# Designing a nanobody against a Pseudoxanthomonas host attachment protein

Target sequence: MSITWILVADRSRARLLSLDSDEGLVRQLECFTNAEGRMRPRELESDRPPTTHDRFGHGRHAVEPHTPSARKVADRFAQQVRDALESGRSEHAFDELVLIAPARFLGALHHAMGPHLRERVALQIAKELTGADERSILSHIERALQQKVEAPSSQATG

Starting nanobody: QVQLQESGGGLVQAGGSLRLSCAASGYTLMLFAMGWYRQAPGKEREFVAAITRRGSTNYADSVKGRFTISRDNAKNTVYLQMNSLKPEDTAVYYCAASLVAYGGYGYWGQGTQVTVSS

Co-folded model of the target and the binder:
């Protein structure tokens, strides 16, 4: 069986697609929404400072807001997405993984992933494609695969 | 500069045979279909034959019964056995590959010339 999972994500949402190479079919498996990432910065800062602790975690003193930073929100979302990918890996749901996300969020995903999951990553594309249709996503994958073969020593991510 | 590498083209007399090969390299586990297109001078590129990972085949009417496509998934290689060649088969033959059963082909070789003399 030859199944590729394609994750298309940014800090606010992710789409998980499955490419079945035996059937030549793509299916959307799951969508993830980062509720914290959808909140405007003003809404994220609406909570009153606590007298002793931050409401979203470990104790932090008055120099930081009560709401998580944009980086912390993105890191937690990357962990949520990673958990779904790791579940699929452990259940043998895919053979290879393609990651498509802006460079900063790719970094967050990479930091959240263990070595076994990282080894499944066949391709990374640093683009914001969460709003793109399936044909556009596939076209970017095709282009990136051809570019990787043609110029492996000059890859910016290598 | 080619992901897909064709070989086996050349000059042959009418009635003769040729076998084309196309090897794919890189991340080829994703390739659903591989096949062949051809383009004669002054004409549009046309479909010749395709084969899926599971071995399902499709042929242009003009080549049915004369051409046979086959695939070695372990080598990521597709073959086109061309028998009973006619001058009308003269063209550049391009290897092509796709990720899905629908839409166009996203990967193309540079082509190999097949010339059939009368």
């Amino acid at each position: 069986m030859s199944i590729t999972w394609i994750l298309v994500a940014d800090r606010s949402r992710a789409r998980l697609l499955s490419l079945d190479s035996d059937e030549g079919l793509v299916r959307q498996l799951e969508c993830f929404t980062n509720a914290e990432g959808r909140m405007r910065p003003r809404e994220l800062e609406s909570d009153r400072p606590p007298t002793t602790h931050d409401r979203f975690g470990h104790g932090r003193h008055a120099v930081e807001p009560h709401t998580p930073s944009a980086r912390k929100v993105a890191d937690r979302f990357a962990q949520q997405v990673r958990d779904a990918l790791e579940s699929g890996r452990s259940e043998h749901a895919f053979d290879e993984l393609v990651l498509i996300a802006p460079a900063r969020f790719l970094g967050a995903l990479h930091h959240a992933m263990g070595p076994h999951l990282r080894e499944r990553v066949a391709l990374q594309i640093a683009k914001e494609l969460t709003g793109a249709d399936e044909r556009s996503i596939l076209s970017h994958i095709e282009r990136a695969l051809q570019q990787k073969v043609e110029a492996p020593s000059s890859q910016a991510t290598g | 500069q080619v992901q897909l590498q064709e070989s086996g083209g050349g000059l042959v007399q009418a009635g003769g045979s040729l076998r084309l090969s196309c090897a794919a390299s890189g991340y080829t586990l994703m390739l659903f279909a591989m096949g062949w297109y051809r383009q004669a001078p002054g004409k549009e590129r046309e479909f010749v034959a395709a084969i899926t990972r599971r071995g399902s085949t499709n042929y242009a009417d003009s080549v049915k019964g004369r051409f046979t496509i086959s695939r070695d998934n372990a080598k990521n290689t597709v073959y086109l056995q061309m028998n009973s060649l006619k001058p009308e088969d003269t063209a550049v033959y391009y290897c092509a590959a796709s990720l899905v059963a629908y839409g166009g082909y996203g990967y193309w070789g540079q082509g190999t010339q097949v010339t059939v003399s009368s």

The site on this host attachment protein combines an acidic loop (Ser21 to Glu23), strand residues including Leu19, Gly24 and Glu96, and a helical face running from Leu138 to Gln146. Residues are numbered sequentially along each chain, without an antibody numbering scheme. Every structure and binding outcome here is computed rather than measured. Each round mutates the reference, the best design so far.

Round 1. A101L changes the binder's CDR3 alanine, which rests on target Gly24 and shares a backbone hydrogen bond with it. Does this make a weaker predicted binder? Result: Yes, weaker, and the reference stays. The variant has no reliable pose. A branched, greasy side chain may be ill suited to the polar edge beside target Glu23.

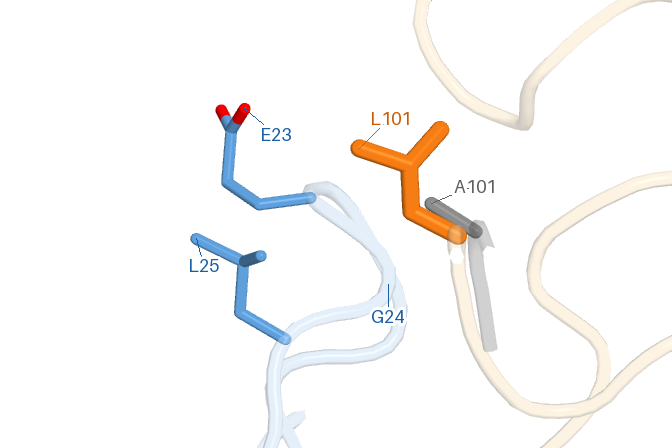
A101L beside target Glu23, Gly24 and Leu25, with the old side chain gray, the new one orange and target residues blue. These views use one predicted model apiece and draw its polar contacts as dashes; only those that persist from model to model count as bonds in the text.

Round 2. Say we introduce F32I, A101P and Y102G. Binder Phe32, in CDR1, lies along target Ser21 to Gly24, while Ala101 and Tyr102 hydrogen-bond to target Gly24 and Glu134. Gain, loss or no real change? Result: A large predicted loss. Proline lacks a backbone NH and the other two mutations remove aromatic rings, so any of the three could contribute.

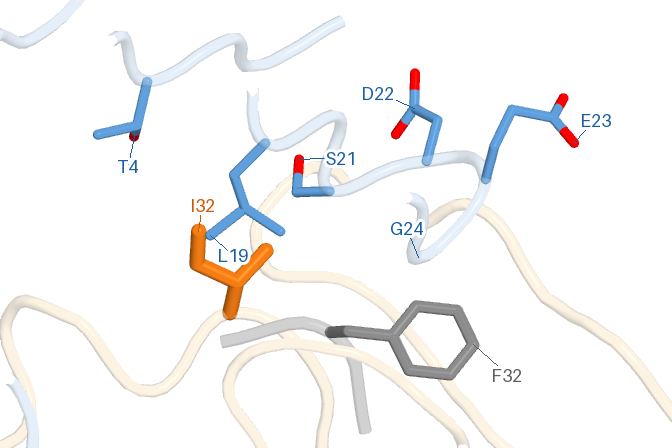
F32I with target Thr4, Leu19 and Ser21 to Gly24.

Round 3. F32R replaces that same binder ring, and L99F enlarges a CDR3 leucine touching target Glu142. Does predicted binding go up, down or stay flat? Result: Sharply down. Arginine might seem a match for the acidic loop, but it may pack less well than a ring. Alternatively, phenylalanine at 99 may crowd the helix.

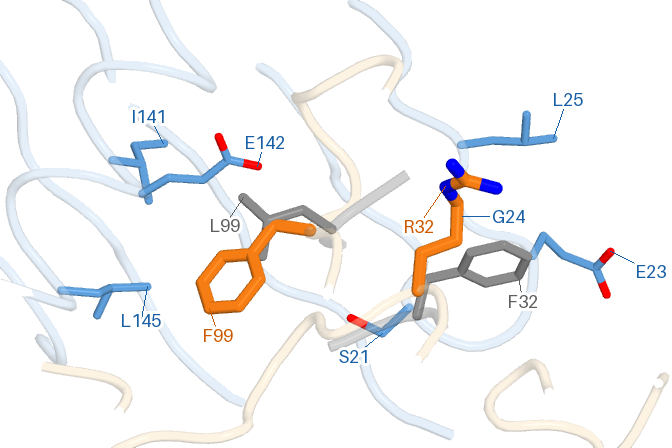
L99F and F32R laid onto the reference pose, near target Glu23, Gly24, Glu142 and Leu145.

Round 4. R53H alters the binder's CDR2 arginine, which touches target Ser21 and forms a salt bridge with Asp22. L99S and V100H alter CDR3 residues that meet target Glu142, and Gly24 and Leu138, respectively. Does predicted binding survive intact? Result: No, it weakens greatly. Giving up a positive charge and two nonpolar side chains together probably undermines both the loop and helix contacts.

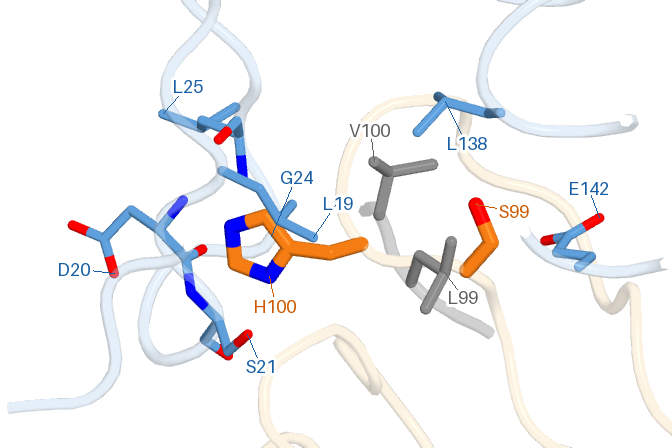
V100H and L99S laid onto the reference pose, near target Gly24, Leu138 and Glu142.

Round 5. G26S, L99D and Y107R come together. Binder Gly26 has no lasting target contact, Leu99 touches target Glu142, and Tyr107 lies on Glu142, Leu145 and Gln146. What is the predicted consequence? Result: Greatly reduced binding. Repulsion between the new aspartate and target Glu142 is plausible, though this combination cannot isolate it.

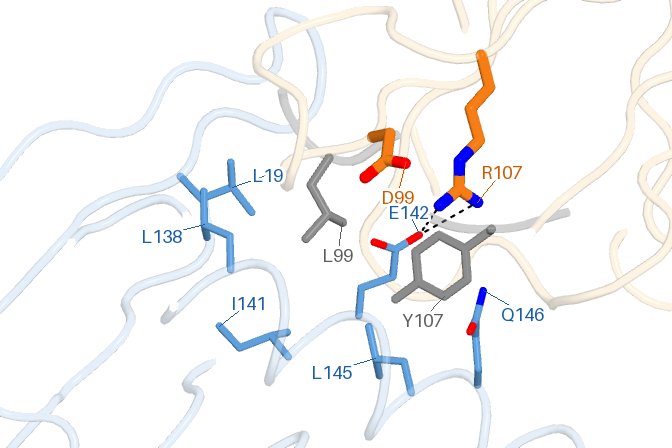
L99D and Y107R facing target Glu142, Leu145 and Gln146.

Round 6. F32W and Y102H change the binder rings that contact the target's acidic loop and Glu134, respectively. Do they make a weaker predicted binder? Result: Yes, weaker. Both positions stay aromatic, yet no dependable pose emerges. Tryptophan may be too broad, or histidine too short to reach the glutamate.

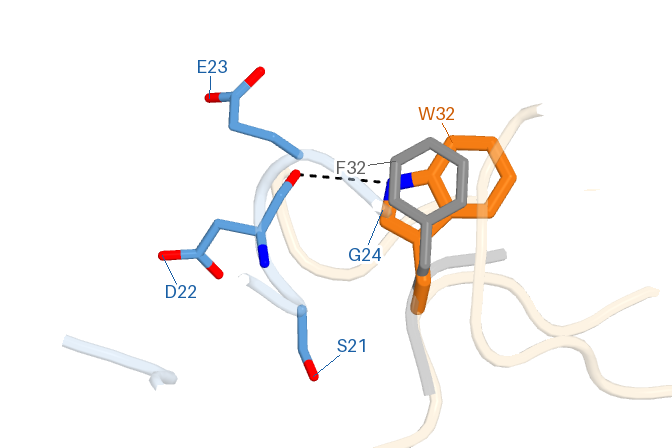
F32W against target Ser21 to Gly24.

Round 7. Say we make R53N alone, replacing the binder arginine that lies against target Ser21 and pairs with Asp22. Gain, loss or no real change? Result: A large predicted loss, this time traceable to one position. Short, neutral asparagine probably cannot supply arginine's reach and charge at this loop.

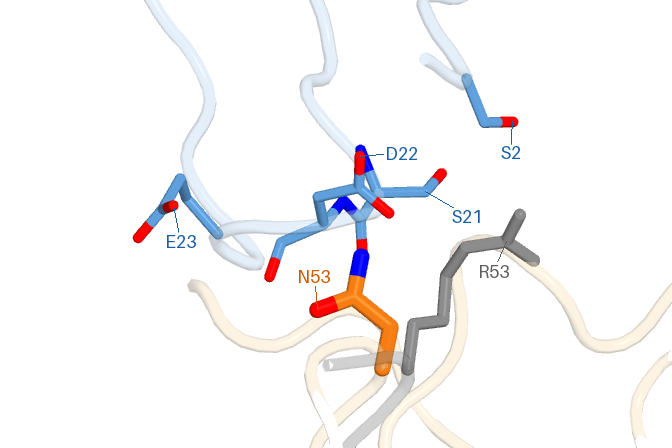
R53N laid onto the reference pose, near target Ser21, Asp22 and Glu23.

Round 8. L29P changes a binder CDR1 leucine that touches target Glu96 and hydrogen-bonds through its backbone to Ser2 and Ser21. V100M lengthens the valine on target Gly24 and Leu138. Is predicted binding up, down or flat? Result: Far down, leaving the starting design as the reference. Proline could distort the bonded backbone, or methionine could overfill the valine's space.

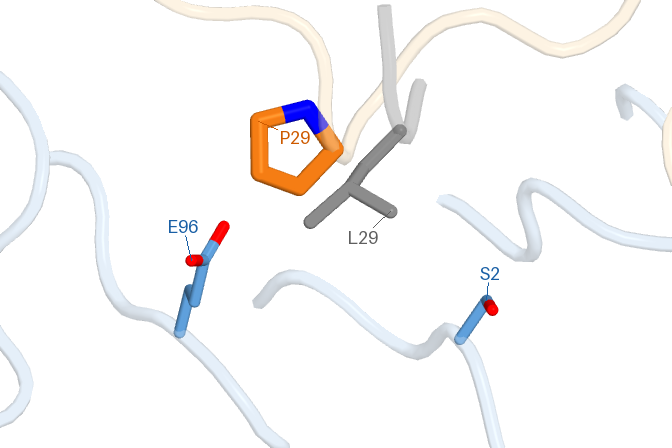
L29P near target Ser2 and Glu96.

Round 9. L29N puts an amide in place of that binder leucine beside target Glu96. Does predicted binding survive intact? Result: Yes, and it improves, making this the reference. Asn29 hydrogen-bonds to Glu96 while still packing against it. Binder Tyr27 also gains a bond to Glu96, and Gln1 reaches target Gln147. The likely benefit is that the carboxylate now has polar partners where it had a hydrocarbon neighbor.

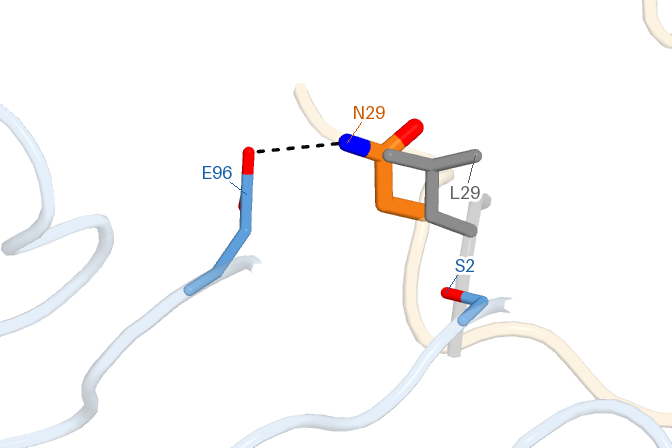
L29N near target Ser2 and Glu96.

Round 10. Y27N shrinks a binder CDR1 tyrosine that bonds to target Glu96 and touches Ala122 and Leu145. G106Y adds a ring where a CDR3 glycine only grazes target Glu142 and Gln146. What is the predicted consequence? Result: Enhanced binding, and both mutations enter the reference. Asn27 keeps only the Leu145 contact. Tyr106 rests on Glu142 and makes a backbone hydrogen bond to Gln146, while binder Leu99 gains target Leu145. Fuller coverage of the helix may outweigh the losses at 27, though neither mutation is tested alone.

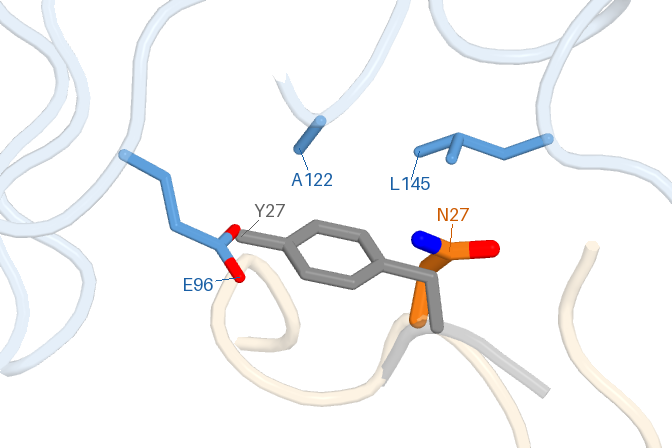
Y27N among target Glu96, Ala122 and Leu145.

Round 11. N29I replaces the binder asparagine bonded to target Glu96, and F32Y adds a hydroxyl to the ring on target Asp22 to Gly24. Do they make a weaker predicted binder? Result: Yes, much weaker, so neither is kept. Isoleucine's side chain cannot hydrogen-bond to Glu96, and the added hydroxyl may not fit against the loop.

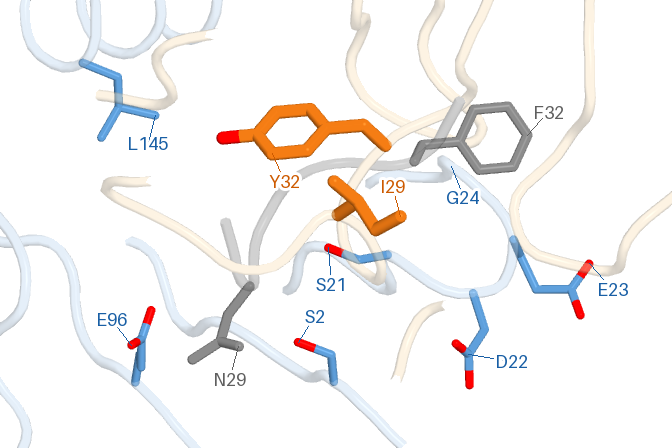
F32Y and N29I laid onto the reference pose, near target Ser21 to Gly24 and Glu96.

Round 12. Say we introduce M30Y and R53V. Binder Met30, in CDR1, nestles among target Thr4, Leu19, Val98 and Leu145, while Arg53 holds Ser21 and Asp22. Gain, loss or no real change? Result: A large predicted loss, and the reference stands. A rigid tyrosine may not fit where flexible methionine does, although replacing Arg53 could be enough by itself, as in round 7.

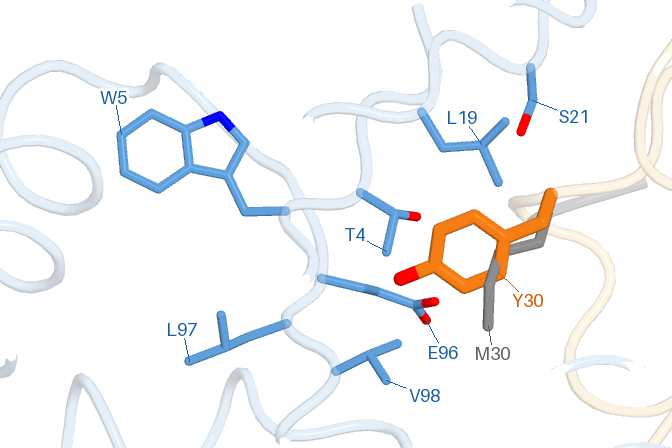
M30Y laid onto the reference pose, near target Thr4, Leu19 and Val98.

Round 13. N27Y restores the binder tyrosine where asparagine touches target Leu145. A101R lengthens the alanine on target Gly24, and Y106F removes the hydroxyl from the ring by Glu142 and Gln146. Is predicted binding up, down or flat? Result: Up, and all three join the reference. Arg101 keeps the Gly24 backbone bond, touches Leu25, and forms both a salt bridge with Glu23 and a hydrogen bond to its backbone. Tyr27 regains Ala122, and Phe106 lies on Glu142 and Gln146. Binder Val2, Met30 and Trp108 add helix contacts, while Tyr107 loses Glu142 and Leu145, and Arg53 loses its salt bridge. Arginine may suit 101 better than leucine because it complements Glu23, but the three mutations share the credit.

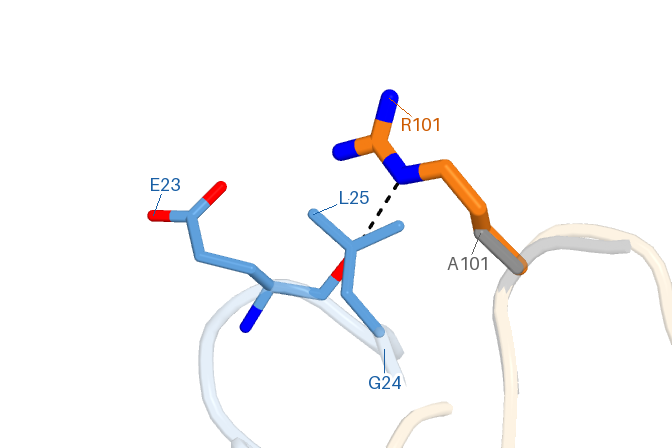
A101R beside target Glu23, Gly24 and Leu25.

Round 14. F32K alone replaces the binder ring on target Asp22 to Gly24 with lysine. Does predicted binding survive intact? Result: No, it weakens greatly, and the mutation is dropped. Despite the nearby acids, this position seems to need phenylalanine's flat shape more than a positive charge.

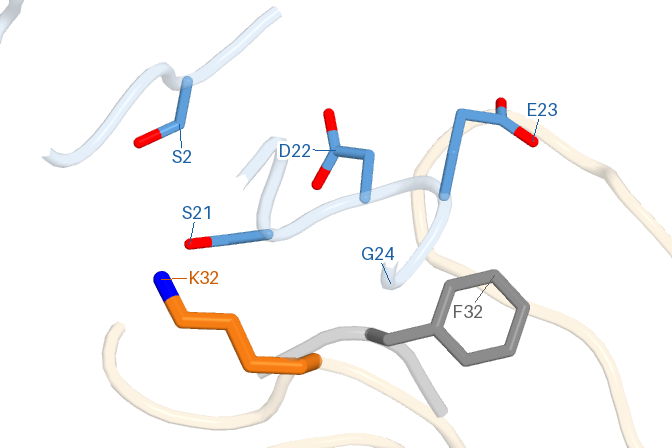
F32K against target Ser21 to Gly24.

Round 15. M30K changes the binder methionine, whose target contacts now include Ile141 as well as Thr4, Leu19, Val98 and Leu145. R53Y changes the arginine resting on target Ser21 and Asp22. What is the predicted consequence? Result: Greatly reduced binding, so the reference is unchanged. Burying a charge among mostly nonpolar residues is probably costly, and losing Arg53 may add to the damage.

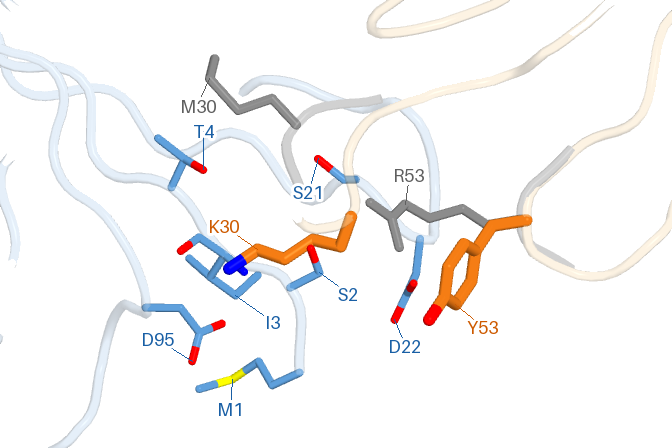
M30K and R53Y laid onto the reference pose, near target Thr4, Ser21 and Asp22.

The best design comes from round 13 and differs from the start by L29N, A101R and G106F. Its modelled interface is confident, and its predicted binding is far better than the starting nanobody's.

Final nanobody: QVQLQESGGGLVQAGGSLRLSCAASGYTNMLFAMGWYRQAPGKEREFVAAITRRGSTNYADSVKGRFTISRDNAKNTVYLQMNSLKPEDTAVYYCAASLVRYGGYFYWGQGTQVTVSS

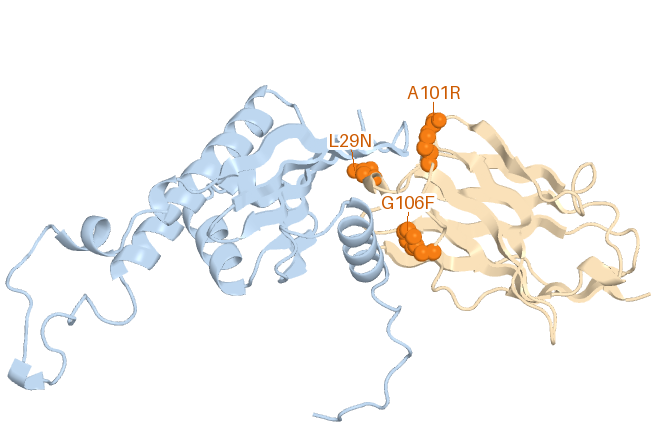
The final complex, with the target pale blue, the binder pale orange and side chains that differ from the start as orange spheres.

What does this target want from a binder? The predictions favor a flexible, nonpolar Met30 in the patch around target Leu19 and Val98, Phe32 flat against the acidic loop, and Asn29 as a polar partner for Glu96. They favor arginines around that loop, with binder Arg53 against Ser21 and Asp22, and Arg101 joining the untested Arg54 at Glu23 while keeping its backbone bond to Gly24. Along the helix they favor nonpolar Leu99 and Val100 and an aromatic ring at 106.

The clearest mutations to avoid, each tested alone, are F32K, R53N and A101L. Evidence from combinations also argues against other replacements at 32 and 53, proline at 29 or 101, added bulk or charge at 30, and polar side chains at 99 and 100.